Client: The target is a GrpB family protein from the Terrabacteria group, possibly a single domain of it.

Its sequence is: MHSLSAKPIIDIDVVIKDYSMLDAVISALERIDYHHEGNLGIAGREAFKYEGKTHLRKHHLYVCPRDSEELKRHIAFREYLRSHPEAVREYSRIKEEGAALYPFDIEKYIEHKSPFVERIYSEIGI

The starting design, a 66-residue minibinder, is: QVSYYEYILRNPNGEIIIIRIDDEEGEDIPEEEVEALPKLPIVSFADLGYEIVSVRIDEDEEEEEQ

The two are predicted to dock like this:
């Protein structure tokens, strides 16, 4: 196998002003075979499922309002990394270490990264 | 390498949809893989009157488009 084995899943976040746009967005996504699953217990993030589409990277599709706390945390984290090269280097080291320690355990891999992620959130104030 | 893509869409009434494409685990996305990214939602929103007005790419401090 010559691809990047175990390529991570792509997250697609469709950010809408608020839930008043949701029905129209659901209808548009339904027409291209993305089917609404609800928020699955996470306020501010609507999940969609699909079947097929094997020509594309494996992905999750979400619709979020602009004030979603979950979306805010993810965006703030990435923006912080963009402006702090030293943090990027540390995160890269942590990811390499986690992949080496937990090549078959995604939950432990995520737990391995969590202290760094929580520290960044604390530095940002969220 | 590219960390994420961000498409800003606007309709004639000035309403905005933002579509952010990011790696779930924070890995960079190689530019040669861009064509395999699932961009169909961007096309479907054209039926709602939305057009792309900006593309933001997280790489060096440059370019909104490649």
């Amino acid at each position: 196998m010559h691809s990047l084995s175990a390529k991570p899943i792509i997250d697609i976040d469709v950010v809408i002003k608020d839930y008043s746009m949701l029905d129209a967005v659901i209808s548009a996504l339904e027409r291209i075979d993305y089917h609404h699953e609800g928020n699955l217990g996470i306020a501010g993030r609507e999940a969609f499922k699909y079947e097929g589409k094997t020509h594309l990277r494996k992905h999750h599709l979400y619709v979020c309002p602009r004030d979603s706390e979950e979306l805010k945390r993810h965006i703030a984290f990435r923006e912080y990394l963009r402006s702090h090269p030293e943090a990027v280097r540390e995160y890269s080291r942590i990811k390499e270490e986690g992949a080496a320690l937990y090549p078959f355990d995604i939950e432990k891999y995520i737990e391995h990264k969590s202290p760094f992620v929580e520290r960044i959130y604390s530095e940002i104030g969220i | 390498q590219v960390s994420y893509y961000e498409y800003i869409l606007r309709n004639p009434n000035g309403e905005i949809i933002i579509i952010r494409i990011d790696d779930e685990e924070g890995e960079d996305i190689p530019e040669e893989e861009v064509e395999a990214l699932p961009k169909l939602p961007i096309v479907s929103f054209a039926d709602l009157g939305y057009e792309i007005v900006s593309v933001r790419i997280d790489e060096d401090e440059e370019e909104e488009e490649q």

What is the site like?

Consultant: It spans a target strand from Ile9 to Ile16, a largely hydrophobic helix face including Ala28, Leu29 and Ile32, and a basic helical patch around Arg78 and Arg82. None of these binders has been made or assayed; all structures and binding effects are predictions.

Client: How does the binder mutation Glu33Asp affect the favourability of binding?

Consultant: It is predicted to go up, so this becomes the working design. On the binder's helix, Glu33 forms a salt bridge with target Arg57. The shorter aspartate keeps that bridge and also rests against target Ile10 and Arg57, which suggests a snugger fit for the same charge.

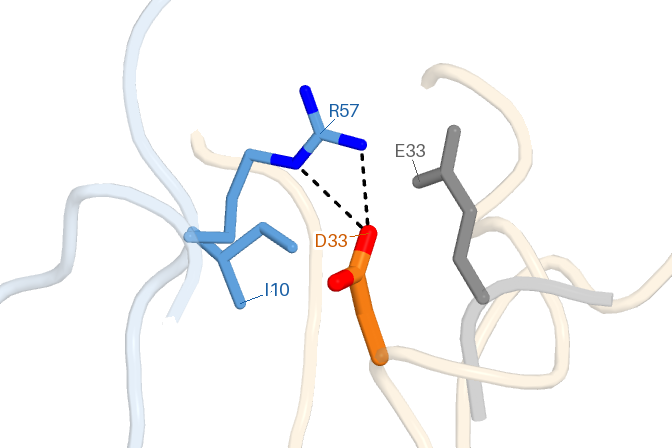
Glu33Asp beside target Ile10 and Arg57, with the old side chain gray, the new one orange and target residues blue. The close-ups each come from a single predicted structure, whose polar contacts are dashed; the text goes by what most predictions agree on, which may be fewer bonds.

Client: In what direction, if any, does Asp23Ser move binding?

Consultant: Predicted binding stays put, and so does the working design. Loop residue Asp23 only grazes the target. Serine gains a backbone hydrogen bond to target Arg78, but binder Asp22 loses its hold on target His74, so the changes may cancel.

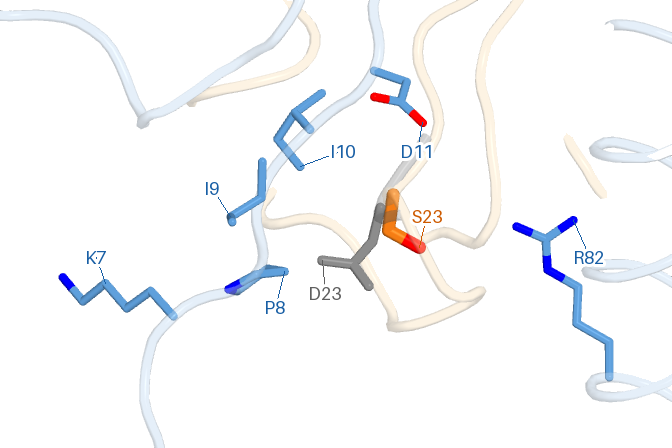
Asp23Ser with target Lys7 through Asp11 and Arg82.

Client: What would you expect from Glu25Tyr?

Consultant: Expect roughly unchanged binding, so Glu25 stays. This loop glutamate touches target Tyr91 and pairs with target Lys113. Tyrosine keeps only the Tyr91 contact, suggesting that this salt bridge is dispensable.

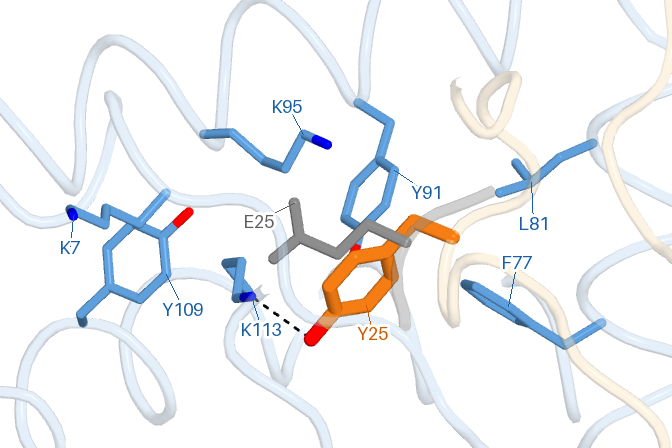
Glu25Tyr among target residues including Tyr91, Lys95 and Lys113.

Client: Does the Leu40Phe variant bind less well than the working design?

Consultant: Yes, less well in the predictions, and it is dropped. Helix residue Leu40 leans on target Ile32. Phenylalanine also reaches target Tyr34, but binder Leu37 loses target Ile12, Leu56 and His59. The larger ring may dislodge its neighbour.

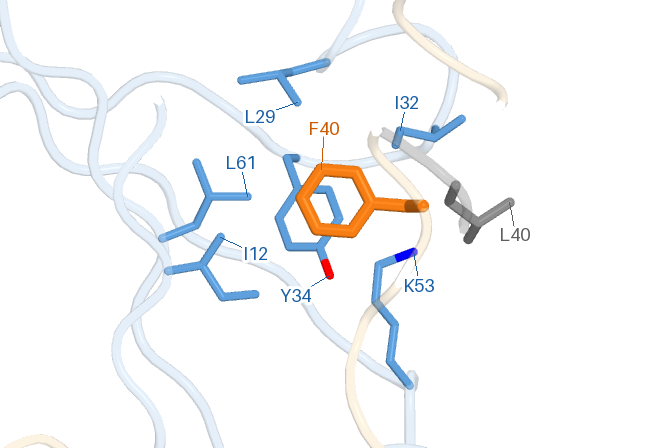
Leu40Phe with target residues including Ile12, Ile32 and Tyr34.

Client: Choose one label for Glu27Gln: beneficial, detrimental or neutral.

Consultant: Neutral, as modelled, so Glu27 remains. Removing this loop residue's charge ends its salt bridge with target Lys95, and glutamine finds no lasting partner. The bridge apparently adds little, as is common for ion pairs exposed to water.

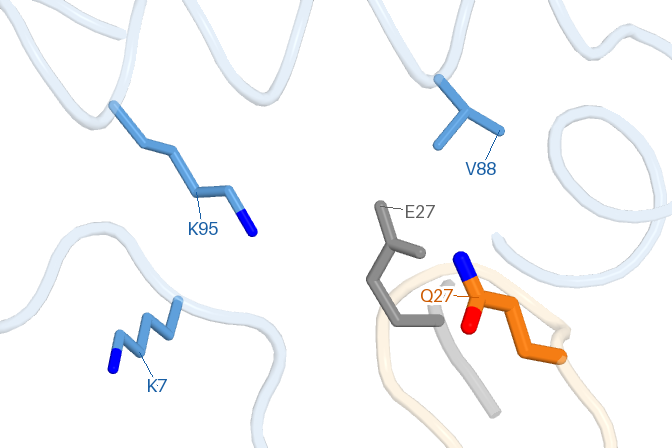
Glu27Gln with target Lys7, Val88 and Lys95.

Client: Is Pro41Leu a gain or a loss for binding?

Consultant: A predicted gain, and it joins Asp33 in the working design. Pro41 sits against target Ile32, whereas leucine only brushes target Ile12, Leu29 and Ile32, so its own contacts do not explain this step. Removing a proline may let the binder's helix settle differently. Elsewhere, binder Ile21 picks up target Ile12, and binder Asp33 adds a salt bridge to target Lys7.

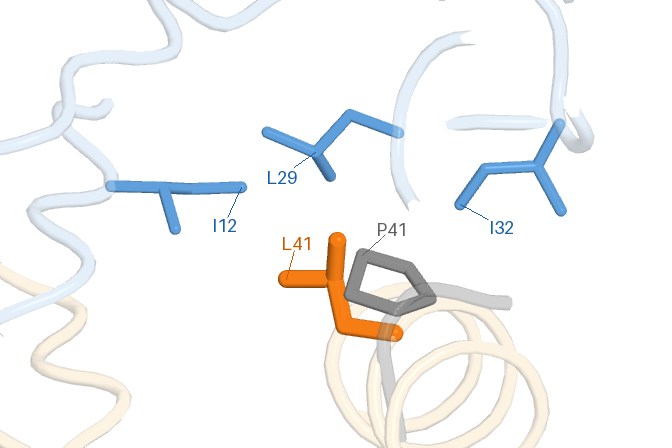
Pro41Leu with target Ile12, Leu29 and Ile32.

Client: What happens to the favourability of binding with Leu48Ser?

Consultant: It goes down in the predictions, so Leu48 is kept. This helix leucine covers target Ala24 and Ala28, while serine instead hydrogen bonds to target Arg31. A small polar group seems a poor exchange for covering that nonpolar surface.

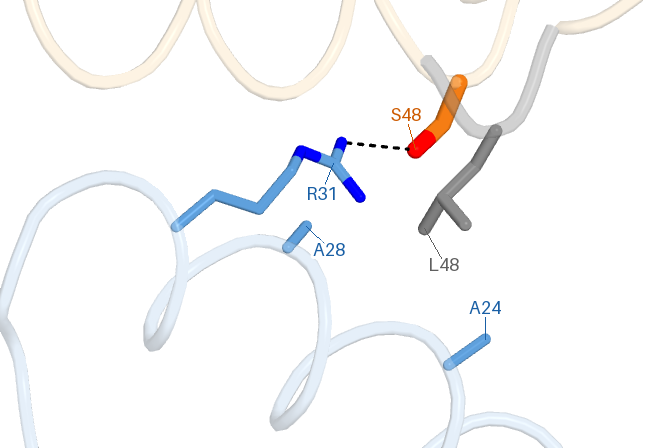
Leu48Ser with target Ala24, Ala28 and Arg31.

Client: Which way, if any, does Ile18Val move binding?

Consultant: Neither way, as computed, and Ile18 stays. Both residues pair with target Val15 through the strand backbone and lie against it. Both are also beta-branched and suit a strand, so isoleucine's extra carbon appears unnecessary.

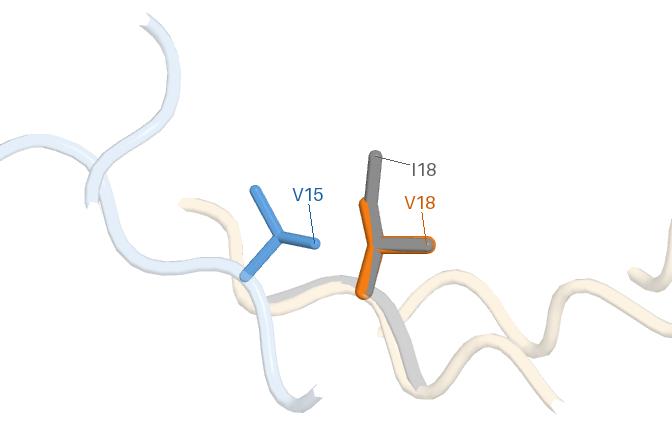
Ile18Val beside target Val15.

Client: What should I expect from Asp23Arg?

Consultant: Expect weaker binding, so it is not adopted. In the current working design, Asp23 has a backbone hydrogen bond to target Arg78, which arginine preserves. However, binder Ser3 and Asp22 lose hydrogen bonds to target Arg78 and His74, respectively. Since serine is tolerated in an earlier step, added bulk or positive charge is a likelier cause than losing the acid.

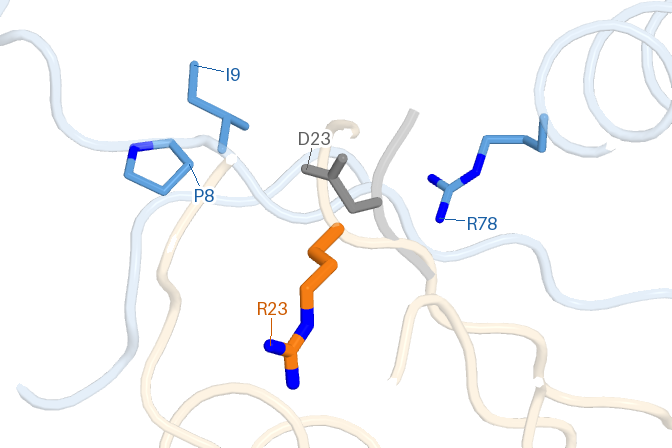
Asp23Arg with target Pro8, Ile9 and Arg78.

Client: Does Tyr4Asn bind less well than the working design?

Consultant: Yes, by prediction, so Tyr4 remains. The loop tyrosine only skims target Arg78, and asparagine only skims target Arg78 and Glu79. The effect may be indirect, as binder Gly26 and Asp28 both lose their links to target Arg82.

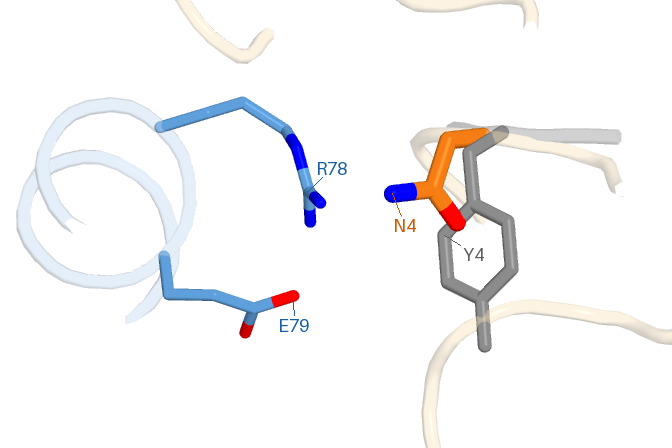
Tyr4Asn with target Arg78 and Glu79.

Client: Is Ile21Glu beneficial, detrimental or neutral?

Consultant: Detrimental in the predictions, and it is set aside. Strand residue Ile21 meets target Ile12, and glutamate meets both target Ile10 and Ile12. Placing a carboxylate against these hydrophobic side chains probably costs it water without supplying a charged partner.

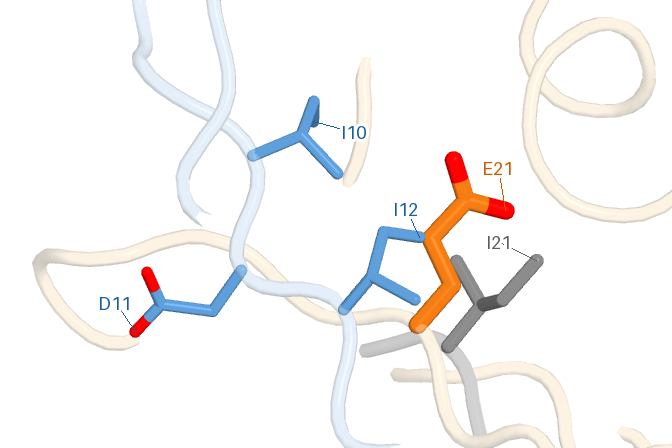
Ile21Glu with target Ile10, Asp11 and Ile12.

Client: In your view, is Phe45Tyr a gain or a loss?

Consultant: A large predicted loss, so Phe45 stays. From the binder's helix, phenylalanine nestles among target Val14, Val25, Ala28 and Leu29, while tyrosine retains only the valines. The sole chemical difference is a hydroxyl, for which this nonpolar pocket probably offers neither room nor a hydrogen bond.

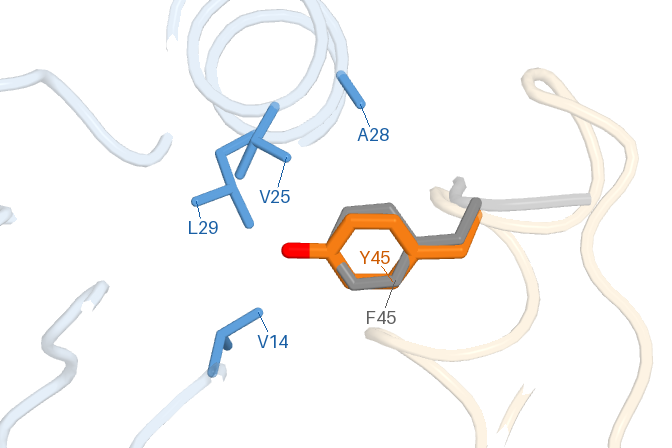
Phe45Tyr with target Val14, Val25, Ala28 and Leu29.

Client: How is the favourability of binding affected by Ile29Ala?

Consultant: It is computed to fall, and Ile29 is retained. Either loop residue makes only glancing contact with target Ile10 and Arg57, so direct contacts give no explanation. Binder Glu25 does lose target Leu81 and Tyr91, hinting that isoleucine helps shape the loop.

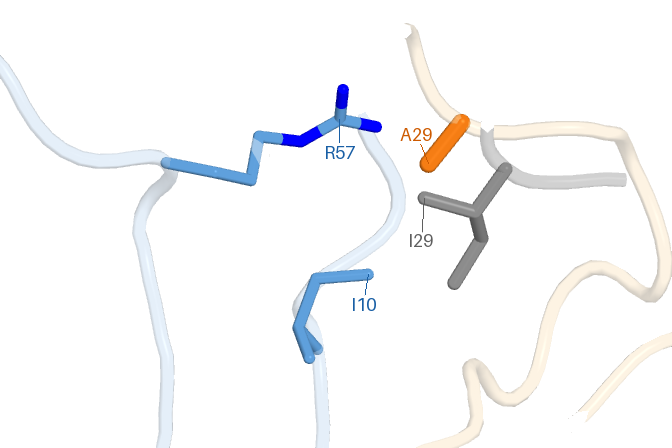
Ile29Ala with target Ile10 and Arg57.

Client: In what direction, if any, would Gly26Gln take binding?

Consultant: Downward, as modelled, so Gly26 stays. Glycine makes a backbone hydrogen bond to target Arg82. Glutamine trades this for contact with target Phe77, Arg78 and Leu81 and a hydrogen bond to target Tyr91, while binder Glu25 loses Leu81 and Tyr91. The loop may need glycine's small size or backbone freedom.

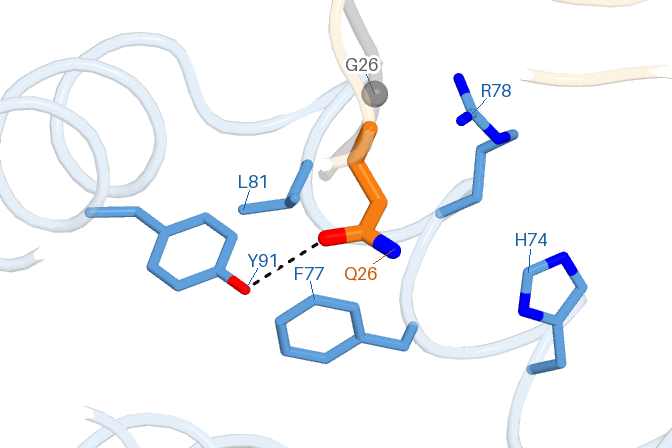
Gly26Gln with target His74, Phe77, Arg78, Leu81 and Tyr91.

Client: What would you expect with Leu37Phe?

Consultant: Expect weaker binding, so Leu37 is kept. This helix leucine fits against target Ile12, Leu56 and His59. Phenylalanine keeps those and adds target Ile10, but binder Phe45 loses target Leu29 and binder Asp33 loses target Lys7. The extra bulk may shift the helix.

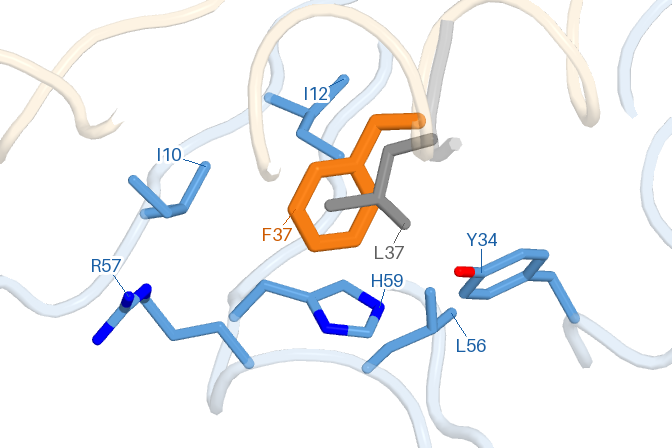
Leu37Phe with target residues including Ile10, Ile12, Leu56 and His59.

Client: Does the Ile16Arg variant bind less well than the working design?

Consultant: No, it is predicted to bind about as well, and the working design stands. Both residues at this binder strand position make only marginal contact with target Val15, Ile16, Lys17 and Met21, which probably explains the tolerance.

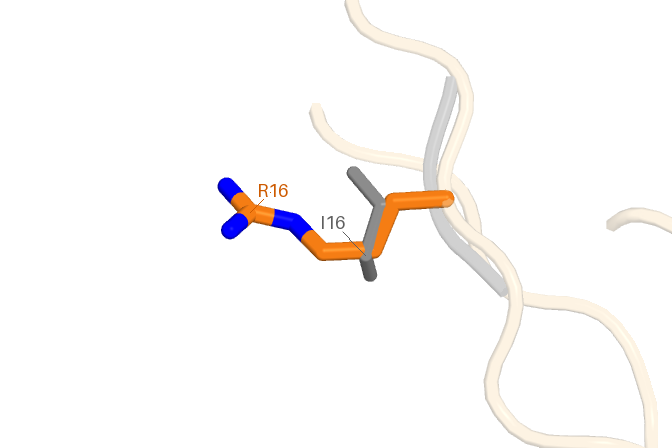
Ile16Arg on the binder, with no target residue near enough to be drawn.

Client: Which label fits Asp58Asn: beneficial, detrimental or neutral?

Consultant: Detrimental, by prediction, so Asp58 remains. This loop aspartate forms a salt bridge with target Arg82, which asparagine hardly contacts. Binder Ser3 also loses its hydrogen bonds to target Arg78. Aspartate and asparagine are similar in size, so the charge is probably what matters.

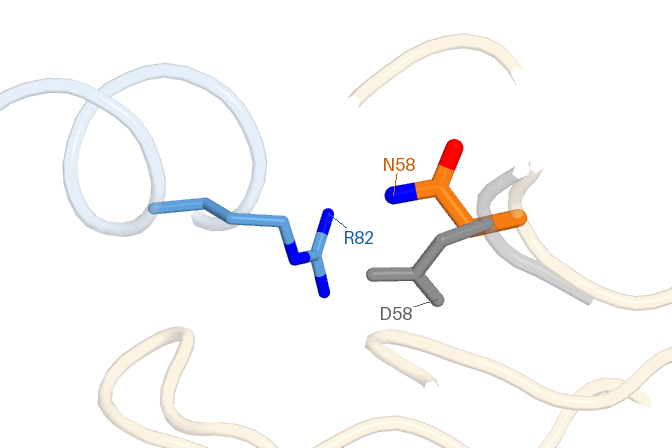
Asp58Asn beside target Arg82.

Client: Would you call Ser44Asp a gain or a loss?

Consultant: A predicted loss, and Ser44 stays. On the binder's helix, serine hydrogen bonds to the backbone of target Ala28 and touches target Ile32. Aspartate touches both and gains a salt bridge with target Arg31, but gives up the hydrogen bond, while binder Phe45 loses target Leu29. The new bridge seemingly cannot repay the disturbed fit.

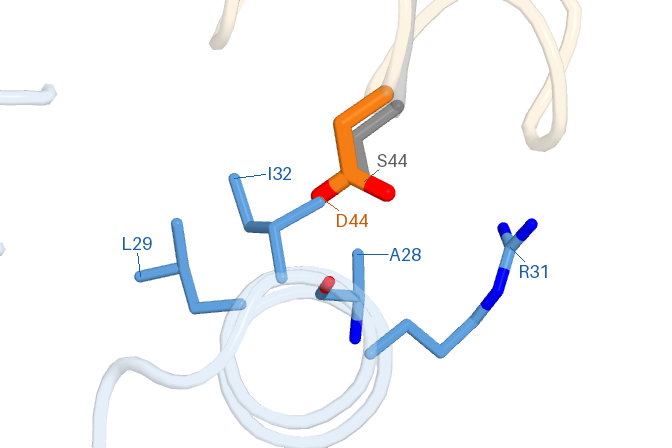
Ser44Asp with target Ala28, Leu29, Arg31 and Ile32.

Client: Which design is best overall?

Consultant: The one carrying Glu33Asp and Pro41Leu. It is predicted to bind far better than the starting design, and its interface is modelled with confidence.

Its sequence is: QVSYYEYILRNPNGEIIIIRIDDEEGEDIPEEDVEALPKLLIVSFADLGYEIVSVRIDEDEEEEEQ

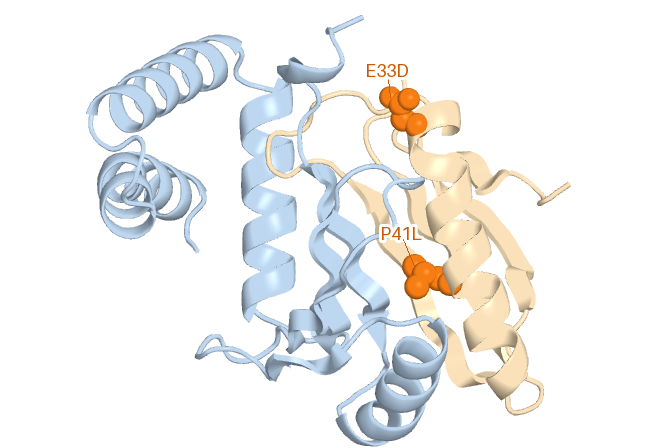
The final complex, with the target pale blue, the binder pale orange, and binder Asp33 and Leu41 as orange spheres.

Client: What does this target want from a binder?

Consultant: The predictions favor a binder strand that pairs with the target's, with binder Ile18, Arg20 and Asp22 bonded through the backbone to target Val15, Asp13 and Asp11. Valine also serves at binder position 18, and position 21 does better hydrophobic than acidic.

Along the binder's helix, they favor closely sized nonpolar side chains: above all Phe45 in its pocket, with leucines at 37, 40 and 48. They also prefer leucine over proline at 41, and a small serine at 44 to reach the target's backbone.

For charge, they favor binder Asp33 facing target Lys7 and Arg57, and binder Asp58 facing target Arg82. The binder's salt bridges from positions 25 and 27 appear to matter less. Binder Gly26, Tyr4 and Ile29 are worth keeping, perhaps because they support the loops.

They argue against a hydroxyl on the binder's ring at 45, phenylalanine at 37 or 40, serine at 48, acids at 21 or 44, and arginine at 23. Several of those mutations add a contact yet weaken predicted binding, so judge each new contact by what it displaces.